# Reviewing a minibinder for an invasion associated locus B family protein

The target is an invasion associated locus B family protein from an unclassified *Methylobacterium*.

Target sequence: MRRVIETFGGWTLICDEEKRRRICNASQSIVTAAGGLAFSWSLAATKGGEPVFVLRAPVSGFPARTVTLDVAGQETVIRLPNCDAALCVGFLPLDAALVRQIKARAGVTIRYRVREGGDPVAIAASLDGLGAAIGSIR

Starting binder sequence: MIKAKFAGFDYKIRKFKYKGEDVAVAESVDDNGNPFFYPFPYYEENDDEIILYSVDFDGKVKKYIFEKE

Folding the sequences together gives this model.
Amino acid sequence: MRRVIETFGGWTLICDEEKRRRICNASQSIVTAAGGLAFSWSLAATKGGEPVFVLRAPVSGFPARTVTLDVAGQETVIRLPNCDAALCVGFLPLDAALVRQIKARAGVTIRYRVREGGDPVAIAASLDGLGAAIGSIR
Amino acid sequence: MIKAKFAGFDYKIRKFKYKGEDVAVAESVDDNGNPFFYPFPYYEENDDEIILYSVDFDGKVKKYIFEKE
């Protein structure tokens, strides 16, 4: 068995393989200084072949359970309704505008609150390297 | 949450709803301890295995057989 790990800009490609069995994932994860996950996202495909980002953020204590994604000044509010005790999961379809921003290697800011009444959190992320990471999957 | 293996590697498989459909996410950690995951829009399960189905970017259906611990 073998785990292959490669970094493309801010994105990490991980492939787990044994003989002819192989699963690959490109993801970007940002952790806090304390080591907890501040934000993570990965690009995958739905059952219908639609590409979608899967997002995770620690918004289980914030009633709206949303993050705001700012890509090159374009803001999208994303609901993350599926939670365990600490982290919530949500989905963002990959549209043509996001494809252009991946090609442009755009900077990204993720904003959310951990709890109602808490201070806003801003997480710096990037689409730089995602295109290269996906292109390297065989 | 289900603990399982694929290609000898350990995964945690969590189940979620997305737009009324069941999806599964196979989660692991990278060398820095950061979680990563593979979203799977359809799954089947028995006592020994969880079988995850996904469609790759080429539109092909792939089957991933995870062995439950």

Every structure and every binding outcome below is a computed estimate, not a measurement, and would need experiments to confirm it.

## Across the binder's sheet: positions 9, 56, 39, 11, 27 and 14

The first round made one change to the starting design, which served as the template: Phe9→His. The predicted outcome for binding was a decline, so the template stayed as it was. Phe9, in the binder's strand 2, had packed against the target's Met1, Arg2, Arg3 and Asp16. The model could not place His9 with any confidence, so its new contacts are unknown. A likely reason for the decline is that histidine is smaller and more polar than phenylalanine, and so a poorer hydrophobic cover for this patch.

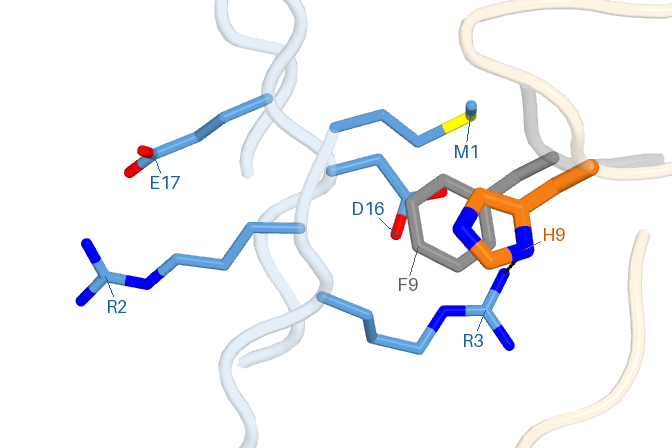
Close-up of Phe9→His, with the old side chain in gray, the new one in orange and the target's Met1, Arg2, Arg3, Asp16 and Glu17 in blue. Only one of the repeated predictions is pictured each time, with dashes for its possible hydrogen bonds; some don't hold up in repeat predictions, and the text doesn't count them.

The next round took the same template and tried Asp56→Glu in strand 6. The variant looked like neither a better nor a worse binder in the predictions, and it was not carried forward. Asp56 had only grazed the target's Ala45, and Glu56 only grazed Ile137. Elsewhere, binder Pro39 gained a contact with Ser42 and Phe66 one with Ile23, while Phe57 lost Ala45 and Pro51. The replacement kept the negative charge at a position with little contact, which probably explains why so little changed.

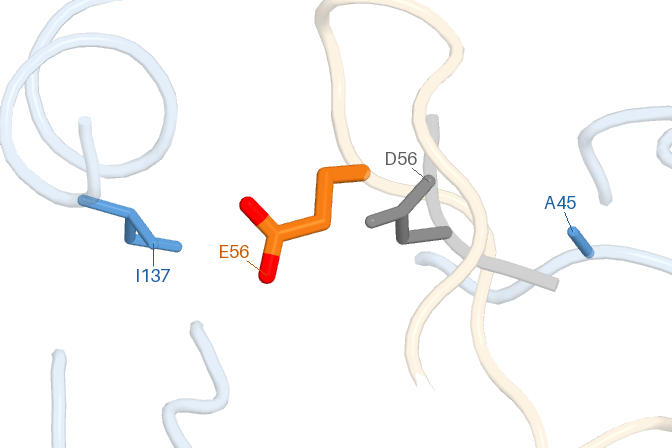
Close-up of Asp56→Glu, with the target's Ala45 and Ile137.

Pro39→Ala, in strand 4, came next. Predicted binding after this replacement was about the same, and the template was kept. Pro39 had packed on the target's Ala44 and Val54. Ala39 made only marginal contact with Ala44 and Ala45, and the binder's Phe57 also let go of Ala45. Shrinking the side chain therefore cost contact without a predicted penalty, which suggests that the proline's packing contributed little in this template.

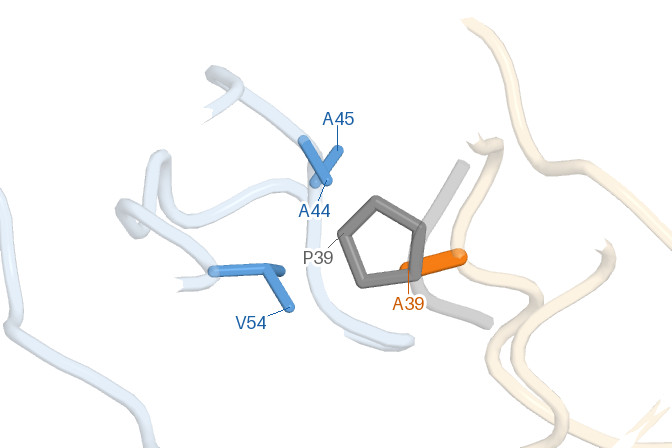
Close-up of Pro39→Ala, with the target's Ala44, Ala45 and Val54.

Two replacements were then made together, Tyr11→Arg in strand 2 and Glu27→Met in strand 3. Their computed consequence was worse binding, and neither was kept. Tyr11 had hydrogen-bonded to the target's Asp16, and Glu27 had formed a salt bridge with the target's Arg56. Neither new side chain could be placed reliably. Methionine has no charge to offer Arg56, so losing that salt bridge is a plausible cause, but the round cannot separate the two replacements.

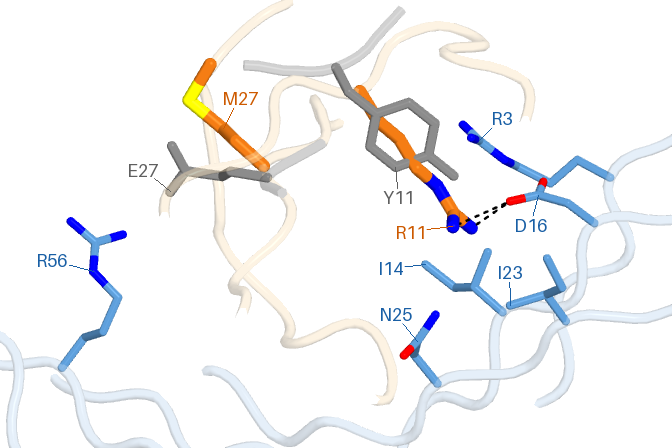
Close-up of Tyr11→Arg and Glu27→Met, with the target's Arg3, Ile14, Asp16, Ile23, Asn25 and Arg56.

The change after that was Arg14→Trp, in strand 2. The modelled outcome was no real change in binding, and the template stood. Arg14 had formed a salt bridge with the target's Asp84 while lying close to the like-charged Arg56. Trp14 packed on Asp84 instead. Elsewhere, the backbone of Ala7 gained a hydrogen bond to Glu18 and binder Glu21 a salt bridge with Lys47, while Tyr38 lost its side-chain hydrogen bond to the backbone of Ile23. Removing one attraction and one repulsion together may have roughly balanced out.

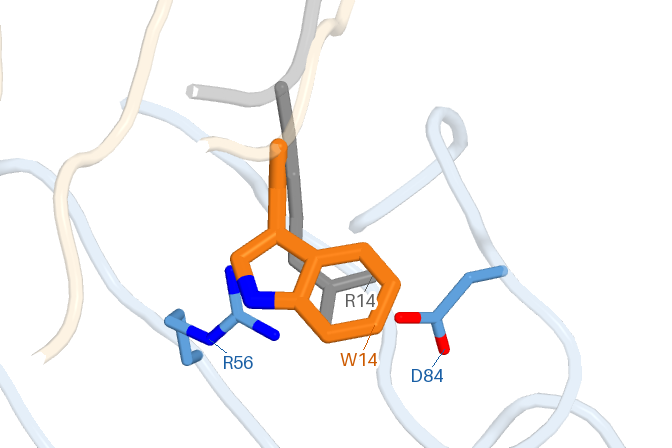
Close-up of Arg14→Trp, with the target's Arg56 and Asp84.

## Over the target's Ala44 to Lys47: positions 41 and 55

This round paired Pro41→Phe, in a loop, with Val55→Asn, in strand 6. The double variant looked like a far better binder than the template in the predictions, and it became the new template. Pro41 and Val55 had both packed on the target's Thr46 and Lys47. Phe41 now covered Ala44, Ala45, Thr46, Val52, Val54 and Phe91. Asn55 packed on Ala45, and its side chain hydrogen-bonded to the backbone of Thr46 and Lys47. The backbone of Gly8 also gained a hydrogen bond to Glu18, and binder Phe37 reached Trp41 and Ser42. A large aromatic on a hydrophobic patch, beside a polar side chain meeting exposed backbone, is a sensible match, but the two replacements were never tested apart.

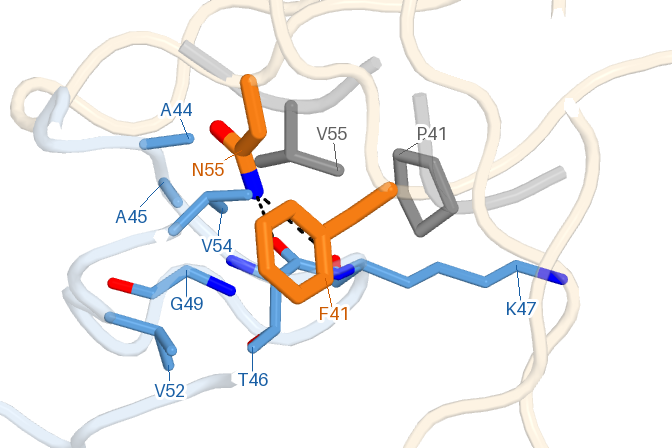
Close-up of Pro41→Phe and Val55→Asn, with the target's Ala44, Ala45, Thr46, Lys47, Gly49, Val52 and Val54.

## Beside the target's Ile14, Ile23 and Asn25: position 38

Tyr38→Leu, in strand 4, was tried on the new template. Predicted binding was weaker, and the replacement was dropped. The side chain of Tyr38 had hydrogen-bonded to the backbone of the target's Ile14 while packing on Ile23, Cys24 and Asn25. Leu38 kept only Ile23 and Asn25. Ser28 gained a hydrogen bond to Arg3, and Phe37 and Pro39 gained contacts with the target's Leu37 and Asn25. In exchange, the backbone hydrogen bonds from Gly8 to Glu18 and from Pro35 to Ser29 were lost, as was Val23's contact with Phe91. A bulky, purely hydrophobic side chain may suit these partly polar surroundings poorly.

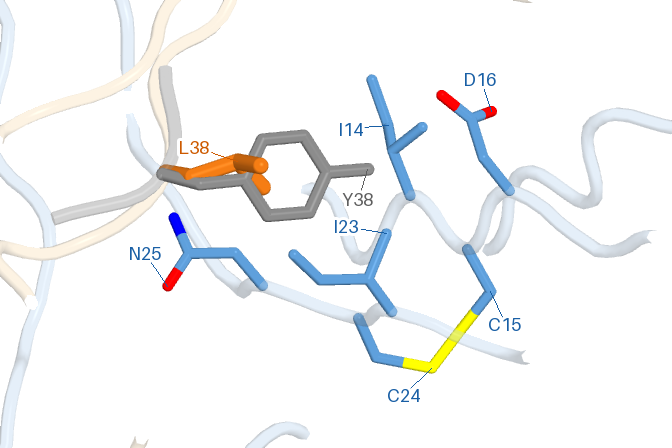
Close-up of Tyr38→Leu, with the target's Ile14, Cys15, Asp16, Ile23, Cys24 and Asn25.

The same position was then given a much smaller side chain, Tyr38→Ala. Here binding was predicted to hold at about the same level, and the template was unchanged. Ala38 kept only a contact with Asn25. The tyrosine's hydrogen bond was gone, as it was with leucine, so that loss alone cannot account for leucine's decline. Ser28 again gained its hydrogen bond to Arg3, while Phe57 lost Ala45 and Pro51. One reading is that alanine is small enough to avoid whatever misfit leucine introduced.

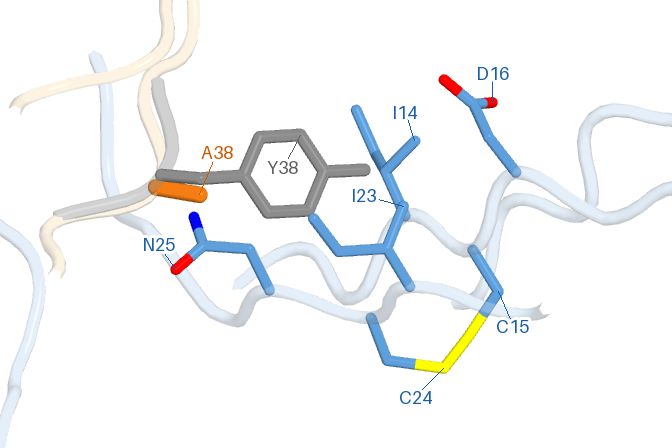
Close-up of Tyr38→Ala, with the target's Ile14, Cys15, Asp16, Ile23, Cys24 and Asn25.

## Along the target's Asp16 to Ile23, and out to Asn82: positions 7, 64 and 17

A single change followed in a loop of the binder: Ala7→Leu. The predicted outcome was a decline, and Ala7 stayed. Alanine had packed on the target's Glu17 and Glu18. Leu7 touched more, adding Asp16 and Arg21, but its neighbors paid for it: Phe6 lost Arg21 and Arg22, and Gly8 lost its backbone hydrogen bond to Glu18. A larger hydrophobic side chain among charged residues is probably a poor match here, despite the added contact.

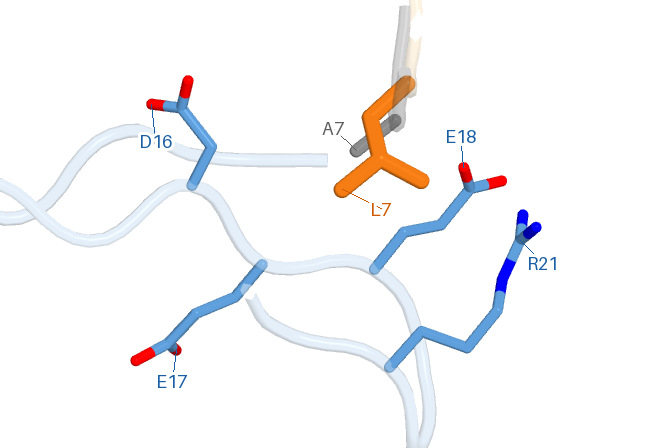
Close-up of Ala7→Leu, with the target's Asp16, Glu17, Glu18 and Arg21.

Tyr64→Glu, in strand 7, was next. This variant looked like a worse binder than the template by prediction, and it was not kept. Tyr64 had packed on the target's Ile23, and Glu64 still did. Tyr11 gained a contact with Ile23, Ser28 a hydrogen bond to Arg3, and the side chain of Lys62 a hydrogen bond to the backbone of Arg22. Lost were Gly8's backbone hydrogen bond to Glu18, Val23's contact with Phe91 and Phe37's with Ser40. A charged side chain is a weaker partner for isoleucine than an aromatic ring, which may be the cause.

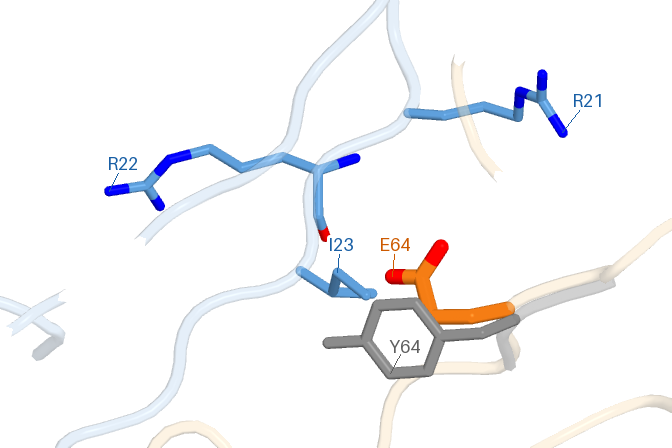
Close-up of Tyr64→Glu, with the target's Arg21, Arg22 and Ile23.

Two replacements came together here, Lys17→Trp in strand 2 and Tyr64→Trp in strand 7. Predicted binding was far weaker with both in place, and the template held. Lys17 had made only slight contact with the target's Asn82 and Phe91; at Trp17 the backbone formed a hydrogen bond to Asn82. Trp64 kept Ile23 and added a side-chain hydrogen bond to the backbone of Arg22. Gly8 lost its hydrogen bond to Glu18, Tyr18 lost Val52 and Phe57 lost Pro51. The local contacts do not explain so large a drop, and the round cannot say which tryptophan was responsible.

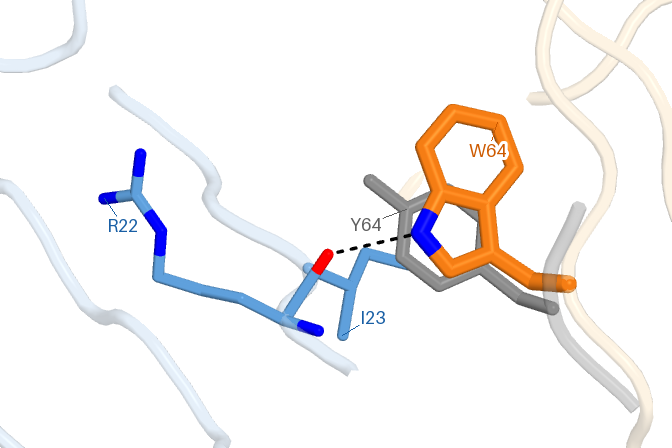
Close-up of Tyr64→Trp, with the target's Arg22 and Ile23.

## Strand 6 and the side facing Asn82 and Asp84: positions 56, 16, 14 and 15

Position 56 was revisited with Asp56→Thr. Binding was predicted to improve, and the threonine was carried forward into a new template. Asp56 had no steady contact with the target, and Thr56 only brushed Ala45. The other recorded gain was packing by the binder's Glu27 on the target's Arg56. The contacts explain little of the improvement. Threonine is generally at home in strands, so the benefit may lie within the binder itself.

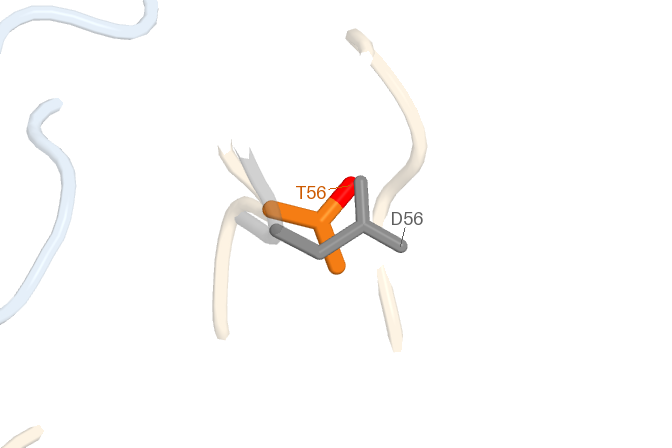
Close-up of Asp56→Thr, where no target residue is close enough to be drawn.

The change in the following round was Phe16→Ala, in strand 2. The computed outcome was an improvement, and this variant became the template. Phe16 had packed on the target's Asn82 and Val89, whereas Ala16 kept only Asn82. Nearby, Tyr18 gained packing on Thr46 and a hydrogen bond to Glu50, and Lys19 gained a salt bridge with Glu50. Gly8 lost its backbone hydrogen bond to Glu18. The smaller side chain may have given its neighbors room to settle into these polar contacts.

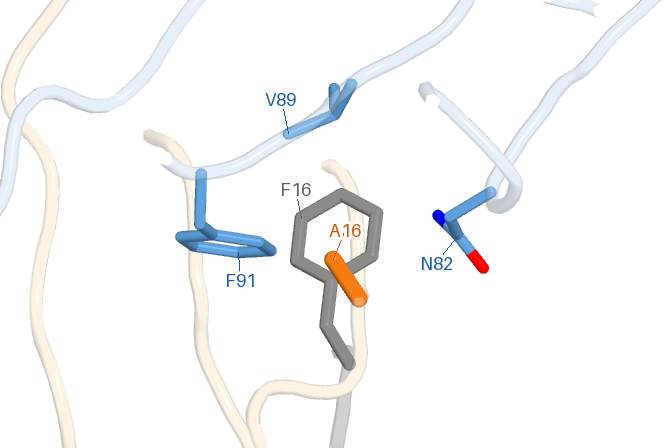
Close-up of Phe16→Ala, with the target's Asn82, Val89 and Phe91.

Arg14→Lys was then tried on that template. The variant looked like a worse binder in the predictions, and Arg14 was retained. Lys14 kept the salt bridge with the target's Asp84 and also packed on it. The one recorded loss was away from the site, where Asn55's side chain gave up its hydrogen bond to the backbone of Thr46. Since the positive charge was preserved, charge alone does not explain the decline, and the contacts at position 14 do not either.

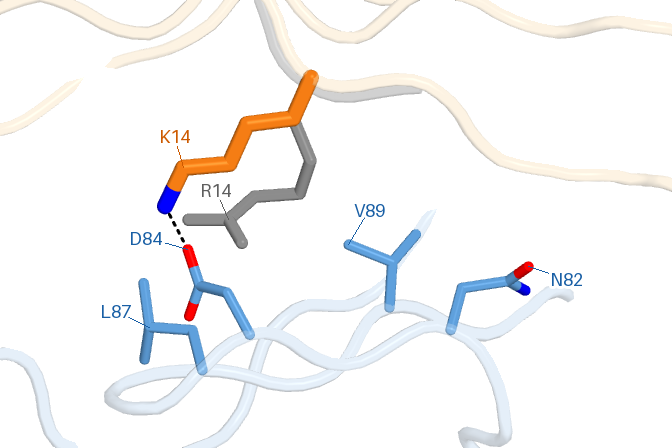
Close-up of Arg14→Lys, with the target's Asn82, Asp84, Leu87 and Val89.

Next door in strand 2, the replacement was Lys15→Asp. Predicted binding was far weaker afterwards, and the lysine stayed. Neither side chain had a steady contact with the target. Phe6 gained Asp16, and Ala16 gained Val89 and Phe91, while Pro39 lost Ser42 and Asn55 lost its hydrogen bond to the backbone of Thr46. Those shifts hardly account for the size of the drop. The reversal from positive to negative charge is the plainest suspect, acting at a distance or within the binder.

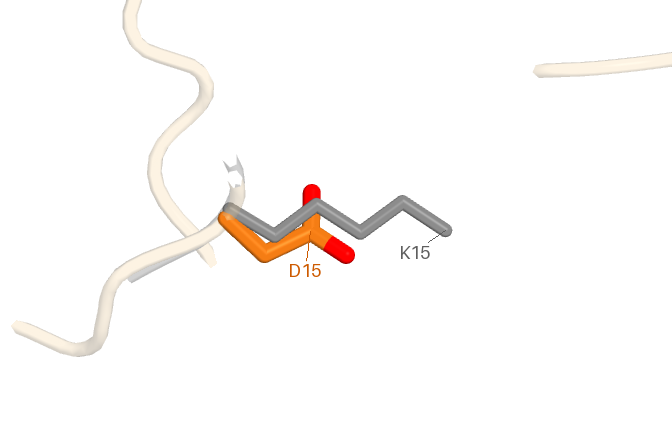
Close-up of Lys15→Asp, where no target residue is close enough to be drawn.

## Around the target's Arg22 and the Trp41 pocket: positions 6, 64 and 37

Phe6→Tyr in strand 1 and Tyr64→Thr in strand 7 were made together. The predicted consequence was much worse binding, and neither was kept. Tyr6 held the phenylalanine's packing on the target's Arg21, Arg22 and Ile23 and added a side-chain hydrogen bond to the backbone of Arg22. Thr64 still touched Ile23, and Lys62 gained a hydrogen bond to the backbone of Arg22. Farther off, Tyr18 and Lys19 both lost their polar contacts with Glu50. Losing the aromatic ring at position 64 may have hurt, but the pairing leaves the cause open.

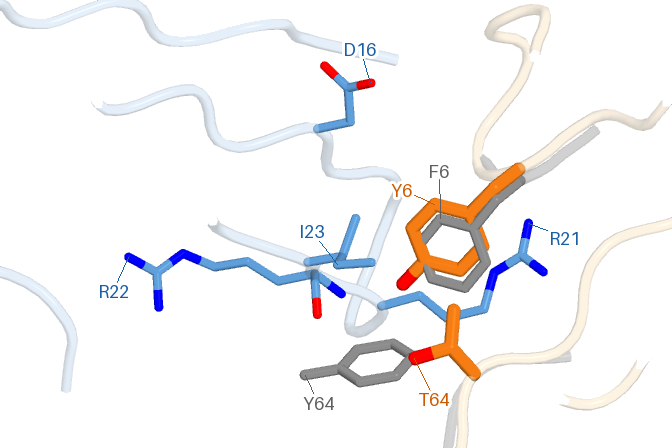
Close-up of Phe6→Tyr and Tyr64→Thr, with the target's Asp16, Arg21, Arg22 and Ile23.

In strand 4, the change was Phe37→Tyr. The modelled outcome was a large decline, and the template remained. Phe37 had packed on the target's Ser27, Ser40, Trp41, Ser42, Val54 and Arg56, with its backbone hydrogen-bonded to Asn25. Tyr37 kept that backbone bond but packed only on Leu37, Ser40 and Arg56. Arg14 gained packing on Asp84 and Ser28 a hydrogen bond to Arg3, while Tyr18 and Lys19 lost Glu50 and Val23 lost Phe91. The added hydroxyl probably sits badly where a plain ring had met Trp41 and Val54.

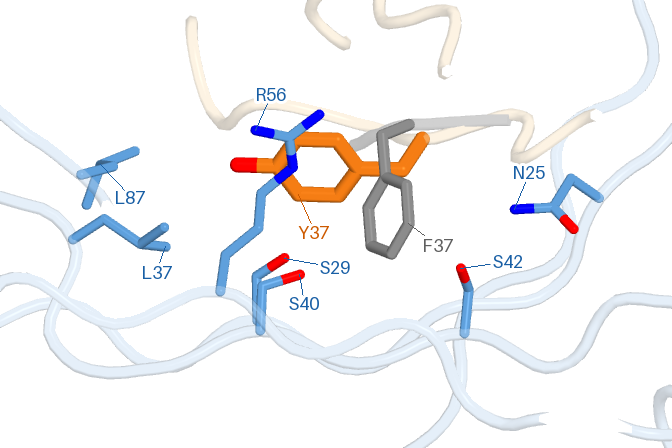
Close-up of Phe37→Tyr, with the target's Asn25, Ser29, Leu37, Ser40, Ser42, Arg56 and Leu87.

The same residue was also replaced by a smaller hydrophobic one, Phe37→Val. This variant, too, looked like a far worse binder than the template in the predictions, and it was set aside. The backbone hydrogen bond to Asn25 survived, but Val37 packed only on Arg56. Arg14 gained Val89 and Val25 gained Val54, while Pro39 lost Ser42 and Phe41 lost Val54. Valine is hydrophobic but probably too small to fill the space the ring had occupied.

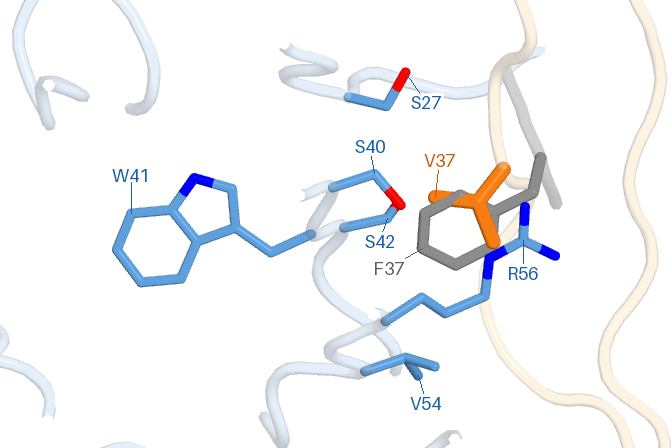
Close-up of Phe37→Val, with the target's Ser27, Ser40, Trp41, Ser42, Val54 and Arg56.

## The resulting design

The best design by prediction was the template that emerged from Phe16→Ala. It differs from the start by Pro41→Phe, Val55→Asn, Asp56→Thr and Phe16→Ala, and is predicted to bind far better.

Final binder sequence: MIKAKFAGFDYKIRKAKYKGEDVAVAESVDDNGNPFFYPFFYYEENDDEIILYSNTFDGKVKKYIFEKE

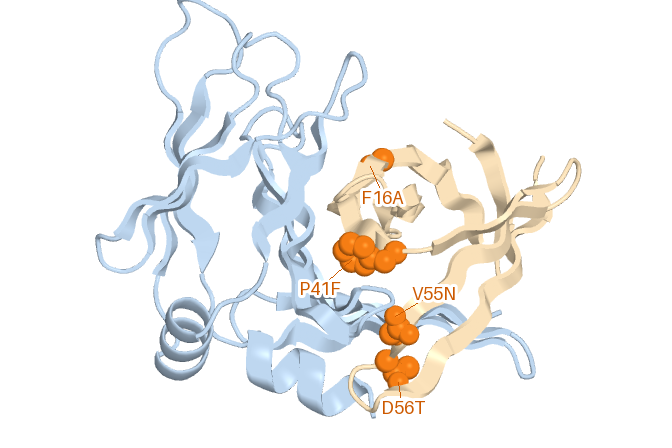
The whole final complex, with the target in pale blue, the binder in pale orange and the side chains that differ from the start as orange spheres.

## What this target wants from a binder

The predictions favor a full, unsubstituted aromatic ring at position 37, set against the target's Trp41, Val54 and Arg56. Both a hydroxyl and a smaller side chain were costly there. They also favor phenylalanine at position 9, beside Met1 to Arg3, over histidine. Phenylalanine at 41 and asparagine at 55 look well matched to the Ala44 to Lys47 stretch, though they earned their large gain only as a pair.

Small side chains are favored at position 7, among the target's acidic residues, and at 16, beside Asn82. At 38, tyrosine and alanine were predicted to be equivalent, while leucine was worse. At 64, tyrosine remains the safest choice: glutamate alone was worse, and the tryptophan and threonine variants fell only in company with other changes.

For charge, the models favor keeping Glu27 opposite Arg56, although its replacement was tested only alongside that of Tyr11. They also favor lysine over aspartate at 15. Arginine at 14 is preferred to lysine in the later template, even though tryptophan was neutral in the original one. Threonine at 56 is favored over aspartate for reasons the contacts do not show.

The broader caution is that more contact did not reliably mean better predicted binding. Leu7 touched more of the target and fared worse, while Ala16 touched less and fared better. What the predictions reward is a side chain suited to its surroundings that leaves its neighbors' contacts intact.